# Designing a minibinder against a DUF1801 domain

The target was a DUF1801 domain-containing protein from Alphaproteobacteria, possibly a single domain of it: MDSDGRQTWARLLTRFAAEETDVAAGCMMSAEALTFASKVFAFYSTKGGRIGLGCRLGRDYPIASLGLGDWQYLAPFKTKPPMRDWIVAGVGDLEKWPELCALALDLARNGKRPQP

The starting design was a helical minibinder of 76 residues: QSKYDRRDDLFDAVMNIAAKYPGSGRIGELFFLNDSEKELIAAMREFAKRLSGEDRERLERLADEFAEIYREIEAQ

Predicted complex (target, then binder):
Amino acid sequence: MDSDGRQTWARLLTRFAAEETDVAAGCMMSAEALTFASKVFAFYSTKGGRIGLGCRLGRDYPIASLGLGDWQYLAPFKTKPPMRDWIVAGVGDLEKWPELCALALDLARNGKRPQP
Amino acid sequence: QSKYDRRDDLFDAVMNIAAKYPGSGRIGELFFLNDSEKELIAAMREFAKRLSGEDRERLERLADEFAEIYREIEAQ
């Protein structure tokens, strides 16, 4: 389970950093991350033993349209509202991680937040 | 909700500074494993001591702004 998420993330990290203009491997604090023009758009989460792909989609993105079954907003403070600019997609949606990573990159390149 | 919109903007700013520095891992561990804003703010301040120039000054200001926002949130 951890191995599948790690392997998928490693493939995405290598692919996007090698193939996409202005994309680089970086860090989001303790997490491995992808940056576009030095701004994080995706990261590999191991928080609380839950493996996930963190993606910045913006606070107005219509998440329901993505058909995800294993996701949550990024909620680093359990007693406070989540950070709705970010989702974490768990391994239940592992097959969708490449598409999510590409979507987050597309949104970062365009400098736009999603339309309502 | 505007207080949490500002929190989220400050989080982005912190993350984009931290992304420049591989040694920022301790902030991330506290951020993702801890339910205490006080510990996160303290970690930001400690990490800022290892930086210099504009990034140090920005991270110190961001920690102060986080502290202010969380005081306002807890006063509700």
């Amino acid at each position: 389970m951890d191995s599948d998420g790690r392997q998928t993330w490693a493939r995405l990290l290598t692919r996007f950093a090698a193939e996409e203009t202005d994309v680089a491997a970086g860090c989001m604090m303790s997490a491995e991350a992808l940056t576009f023009a030095s701004k994080v758009f995706a990261f590999y989460s191991t928080k609380g033993g839950r493996i996930g792909l963190g993606c910045r989609l913006g606070r107005d993105y219509p998440i329901a349209s993505l058909g995800l079954g294993d996701w949550q907003y990024l909620a680093p403070f359990k007693t406070k509202p989540p950070m709705r600019d970010w989702i974490v997609a768990g391994v239940g949606d592992l097959e969708k991680w490449p598409e999510l990573c590409a979507l987050a990159l597309d949104l970062a390149r365009n400098g736009k937040r999603p339309q309502p | 909700q505007s207080k949490y919109d500002r929190r989220d903007d400050l989080f982005d700013a912190v993350m984009n500074i931290a992304a420049k520095y591989p040694g920022s891992g301790r902030i991330g561990e506290l951020f993702f494993l801890n339910d205490s804003e006080k510990e996160l703010i303290a970690a930001m301040r400690e990490f800022a001591k290892r930086l210099s120039g504009e990034d140090r000054e920005r991270l110190e200001r961001l920690a102060d702004e986080f502290a202010e926002i969380y005081r306002e949130i807890e006063a509700q």

The site combined strand residues of the target, including M28, V40, F43, R56 and W86, with loops carrying M29, R59 and the stretch from L74 to D85. Helix 1 of the binder lay across it, with F11 and M15 against nonpolar side chains and D5, D9 and D12 paired with the target's arginines. A binder loop bearing F31 and F32 reached the target's F43, K47 and L74–F77, while helices 3 and 4 approached its F77 and K80.

All structures were models, and their effects on binding were computed rather than measured. Each candidate carried one or two replacements and was compared with the parent, the best design up to that point.

## Helix 1 and the neighbouring loops

The first candidate, D12E/F32G, brought a predicted gain. In helix 1, E12 kept the aspartate's salt bridge to target R56 and hydrogen bond to target W86, and its extra methylene also lay against R56. It remained near a like charge, target D85. In the loop, F32 had rested on the target's M28, F43, K47 and L74, whereas glycine only grazed that region. Meanwhile binder F31 reached target F43, and binder R7 and F11 met target F77. Removing the ring may have let its neighbours settle differently, but the two replacements were not tested apart. This candidate became the parent.

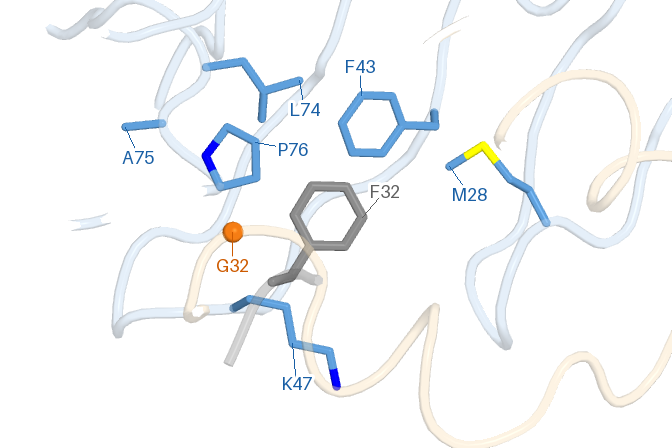
F32G beside the target's M28, F43, K47, L74, A75 and P76, with the old side chain in gray, the new one in orange and target residues in blue. Throughout, dashed lines are the polar contacts of just the one model drawn; the description keeps to bonds found in a majority of the models.

With R7A, in helix 1, predicted affinity decreased. The arginine had lain against target F77 and hydrogen-bonded to the backbone of target P81 and P82. Alanine could do neither and merely brushed target M83. Binder D5 and D8 found new polar contacts with target R84, but these apparently did not make up for a long side chain that could both cover a ring and donate to backbone carbonyls. The parent kept R7.

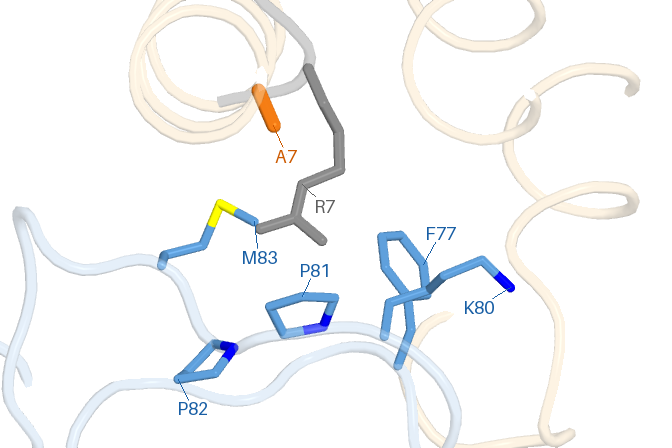
R7A with target residues F77, K80, P81, P82 and M83.

E12T/V14P, both in helix 1, produced a large predicted loss. T12 still touched the target's R56 and W86, but without the salt bridge or hydrogen bond. V14 had only skimmed target M29, and P14 made no lasting contact. Proline lacks a backbone amide hydrogen and tends to disrupt the middle of a helix. The missing charge, a disturbed helix or both could have been responsible, and neither replacement was retained.

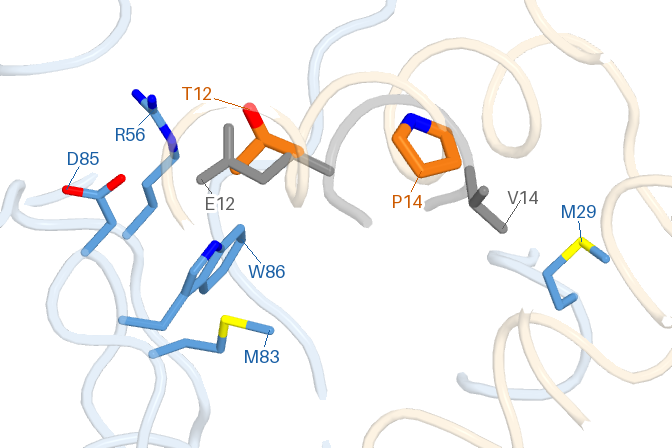
E12T and V14P with the target's M29, R56, M83, D85 and W86.

G23I, in the loop after helix 1, left the ranking essentially unchanged. Neither glycine nor isoleucine held a contact with the target, so the added hydrophobic surface had no partner there. Binder F31 lost its contact with target F43 at no evident cost. The parent stayed as it was.

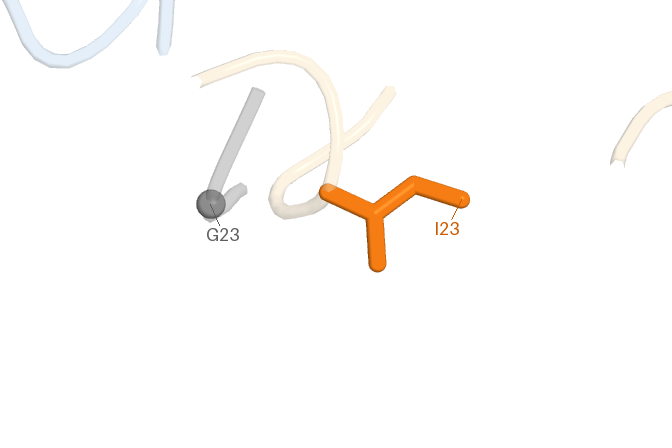
G23I, with no target residue near enough to be drawn.

## Charged contacts and the edges of the site

For D8R/E74V, the modelled interface deteriorated. In helix 1, D8 had lain against target M83. Arginine instead formed a salt bridge with target D85, but also brought positive charge close to the target's R56 and R59. In helix 4, valine gave up the salt bridge from E74 to target K80. Binder R7 also lost part of its hold on the target's F77–P82 stretch. Repulsion among the arginines may have outweighed the new ion pair, though the share of each replacement was unresolved. The candidate was set aside.

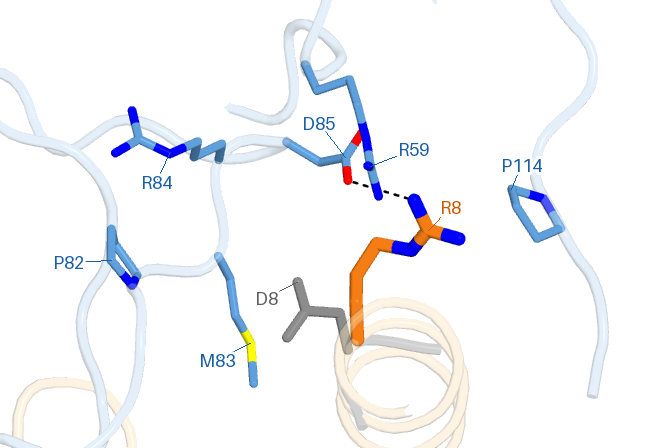
D8R with target residues R59, P82, M83, R84, D85 and P114.

The candidate with D35Q, in the loop before helix 3, ranked about level with the parent. Aspartate had been marginally in touch with the target's K78 and T79, and glutamine was equally peripheral beside target P76. The negative charge seemed dispensable here, but glutamine offered no advantage and D35 remained.

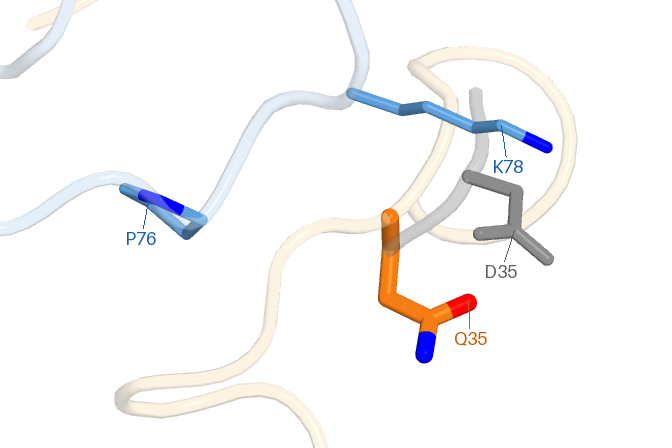
D35Q near the target's P76 and K78.

I27Y, in helix 2, made little difference to predicted affinity. Isoleucine had leaned on target M29, while the larger tyrosine found no stable partner. That contact was probably a minor one, perhaps because other binder residues also surrounded the methionine. Tyrosine was not adopted.

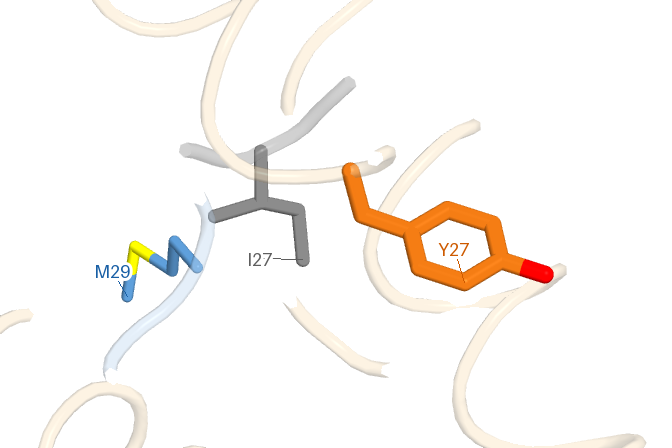
I27Y beside target M29.

After K20I, near the end of helix 1, the modelled interface was about as good as before. Lysine had only grazed target C27, isoleucine made no lasting contact, and the other contacts held. This position appeared to lie outside the working surface, and K20 stayed.

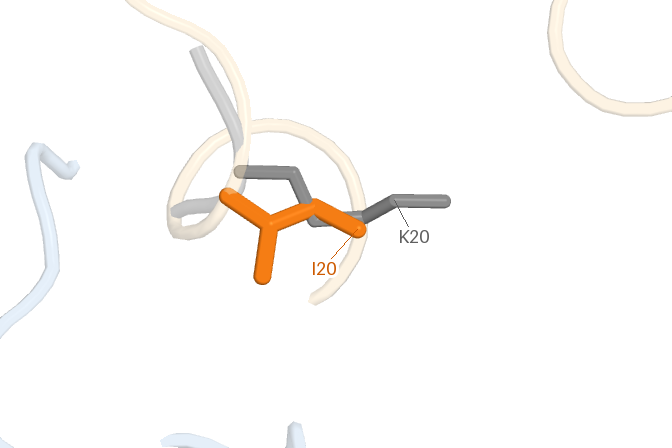
K20I, with no target residue within drawing distance.

E74N, in helix 4, gave neither a predicted gain nor a loss. The salt bridge to target K80 became a hydrogen bond to the same lysine, so a neutral polar partner seemed sufficient. This did not establish that valine had caused the earlier loss, since that candidate also carried D8R. The parent retained E74.

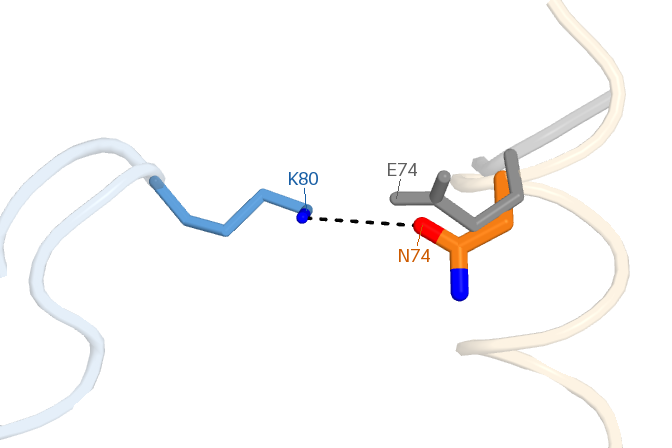
E74N with target K80.

## Around the target's methionines and the P76–K80 loop

With G25E, in helix 2, predicted affinity increased greatly. Glycine had lightly touched the target's M29 and S30, and glutamate merely brushed S30, with no salt bridge. The new contacts appeared elsewhere: binder F11 reached target M29, and binder A18 reached target M28. Glutamate favors a helix more than glycine does, so it may have steadied helix 2 and improved the seating around the methionines. Its own contacts did not explain the size of the effect. This candidate became the new parent.

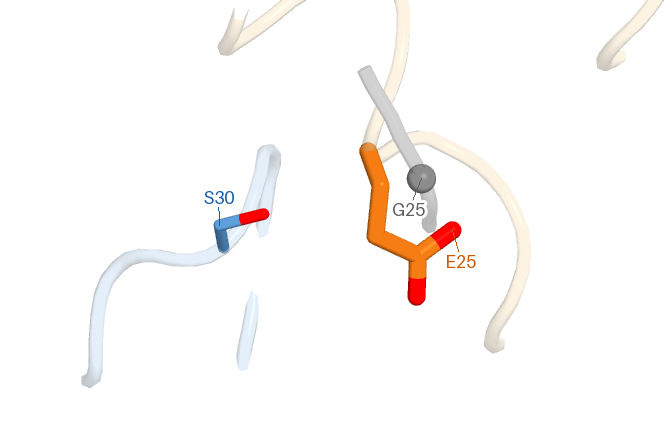
G25E next to target S30.

A67G, in helix 4, ranked much the same as that parent. Neither residue engaged the target. A salt bridge appeared between binder D5 and target R84 without a clear benefit, and A67 was kept.

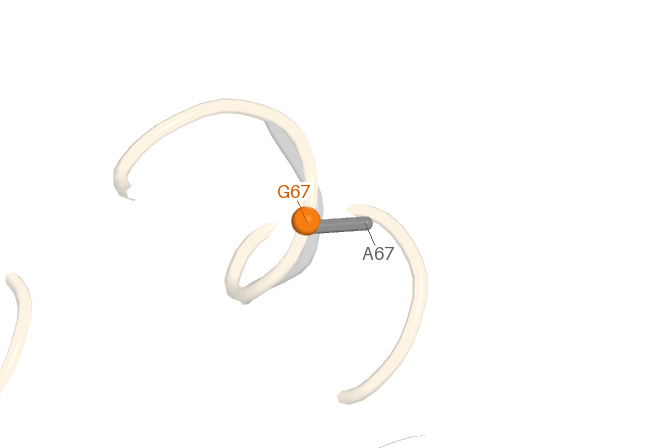
A67G, with no target residue close enough to show.

D35W, in the loop before helix 3, resulted in a predicted loss. Aspartate had rested against target T79 in this parent, whereas W35 made backbone-to-backbone hydrogen bonds with the target's P76 and K78. Binder F31 gained contacts with target M28 and F43, but binder F11, M15 and A18 all lost theirs with target M29. Since glutamine had been tolerated, bulk was a likelier cause than loss of charge: accommodating the indole may have shifted the binder off the methionine. D35 was again retained.

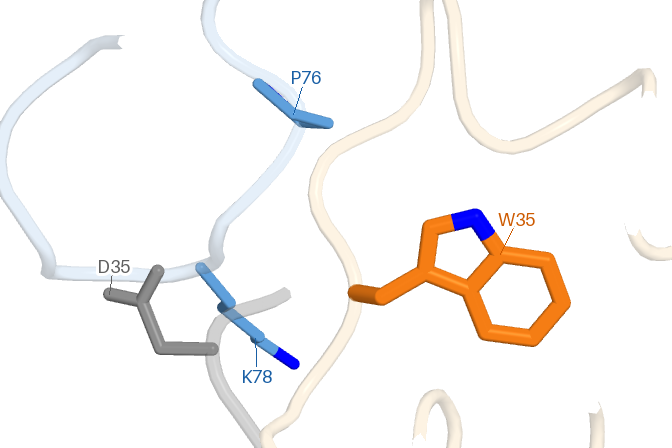
D35W with the target's P76 and K78, the old binder superimposed on the new pose.

The modelled interface deteriorated sharply with V14W, in helix 1. Tryptophan made fuller contact with target M29 than valine had. However, binder F11 came away from the target's P76 and F77, and binder A18 from target M28. The large ring probably wedged into a region that already fitted closely, gaining a local contact at its neighbours' expense. The parent kept valine.

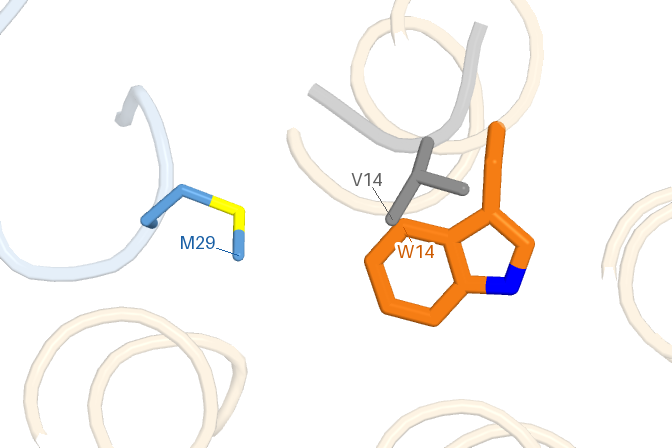
V14W against target M29.

## The binding face of helix 1

E12L/A18F ranked far lower than the parent. Leucine still lay against target R56, but could form neither the salt bridge to it nor the hydrogen bond to target W86. A18 had fitted against both M28 and M29 of the target, while phenylalanine touched only M29. Binder F11 also lost target M29, and binder R7 lost target F77. Lost polar bonds and crowding at position 18 were both plausible causes. As with E12T, a second replacement obscured the cost of removing the carboxylate. Both were discarded.

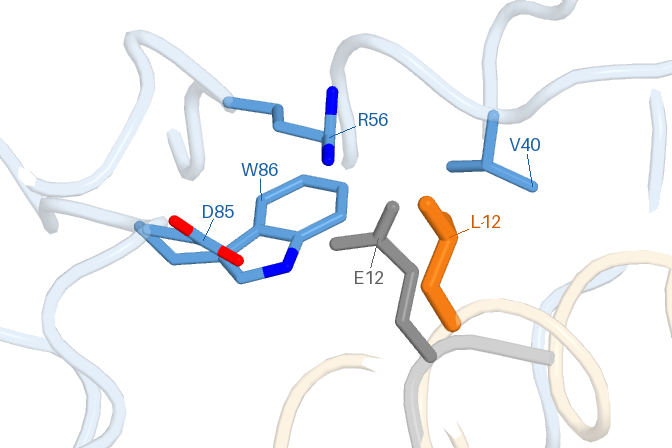
E12L with target residues V40, R56, D85 and W86.

Y4H, near the start of helix 1, left predicted affinity about where it was. Tyrosine had covered the target's K80 and P81, and histidine kept only P81. A smaller ring appeared adequate at this edge of the site, but Y4 stayed in the parent.

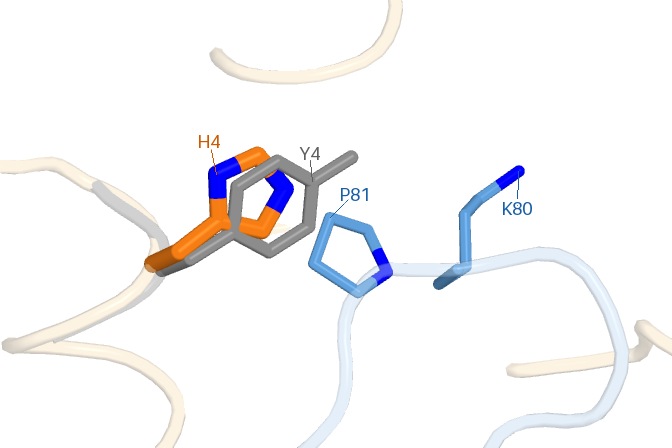
Y4H beside the target's K80 and P81.

Predicted affinity decreased with F11L. Phenylalanine had spanned the target's M29, P76, F77 and M83, linking two sides of the nonpolar patch. Leucine reached only M83. The neighbouring contact between binder R7 and target F77 also disappeared, as did the salt bridge from binder D9 to target R59. Hydrophobicity alone was apparently insufficient without the breadth of the aromatic ring, and F11 was preserved.

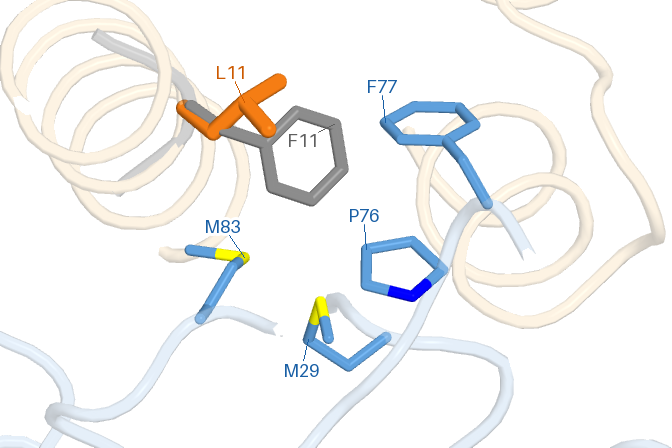
F11L among target residues M29, P76, F77 and M83.

## Helix 4 and the loop before helix 3

With I69V, in helix 4, the modelled interface improved. Neither isoleucine nor valine made lasting contact with the target. Binder I73 took over from binder Y70 against target K80, and binder N34 came to rest on target T79. Removing a methyl group may have adjusted packing within the binder, although the contacts offered no direct explanation. V69 was carried forward in the new parent.

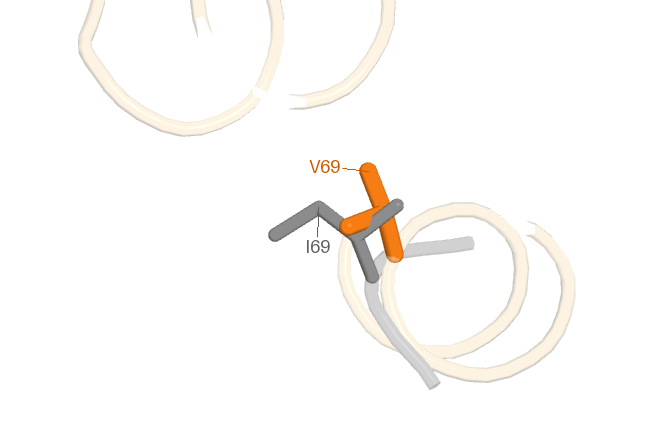
I69V, with no target residue near enough to appear.

L33I, in the loop before helix 3, ranked on a par with that parent. Leucine had grazed the target's P76 and K78, and isoleucine grazed only K78. Binder F31 exchanged its contact with target L74 for one with target M29, and binder Y4 lost target K80. These shifts had no clear net effect, so L33 remained.

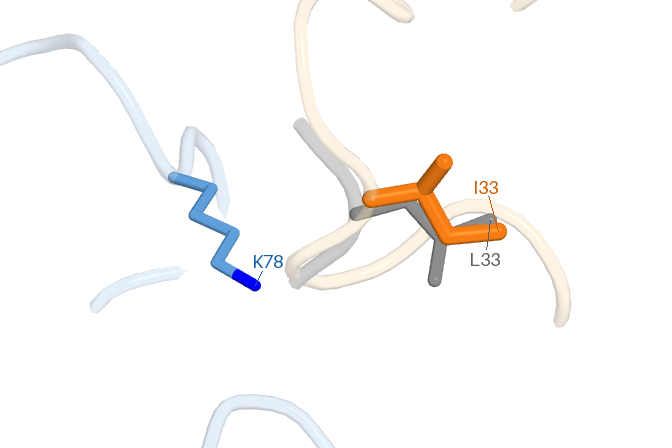
L33I near target K78.

## What the target favors

The best design carried D12E/G25E/F32G/I69V and ranked far higher than the start, with a confidently predicted interface: QSKYDRRDDLFEAVMNIAAKYPGSERIGELFGLNDSEKELIAAMREFAKRLSGEDRERLERLADEFAEVYREIEAQ

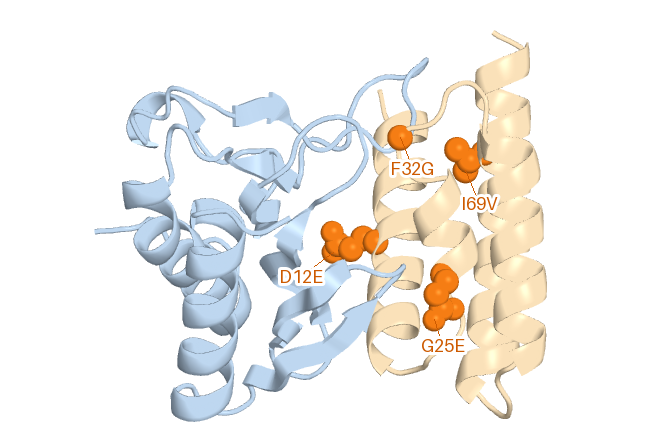
The final complex, with the target in pale blue, the binder in pale orange and the side chains that differ from the start as orange spheres.

The predictions favored a binder whose helix 1 fitted closely over the target's M28, M29, P76, F77 and M83. Binder position 11 called for a broad aromatic side chain, and position 7 for an arginine able to lie on target F77 while bonding to the backbone of target P81 and P82. Compact residues were preferred at binder positions 14 and 18, although the evidence for 18 came from a paired replacement. Binder M15, against the target's methionines and W86, and N16, bonded to the backbone of target V40, also belonged to this face but were never varied.

Beside that patch, the models favored acidic partners for the target's arginines: binder D5 and D9 for R59, and E12 for R56 and the nearby W86. Support for E12, as for G32, came only from paired replacements, and D5 and D9 were untested. Target K80 accepted either glutamate or asparagine at binder position 74. The predicted gains from E25 and V69 suggested that residues with little or no target contact could still shape the fit, whereas the replacements tried singly at positions 4, 20, 23, 27, 33 and 67 mattered little.

The predictions argued against tryptophan at binder positions 14 and 35 and against shrinking R7 or F11. Less conclusively, they disfavored proline within helix 1, positive charge at position 8 and removal of the carboxylate at 12. Above all, they favored keeping the fit across the target's methionines and F77 over adding a new contact that disturbed it.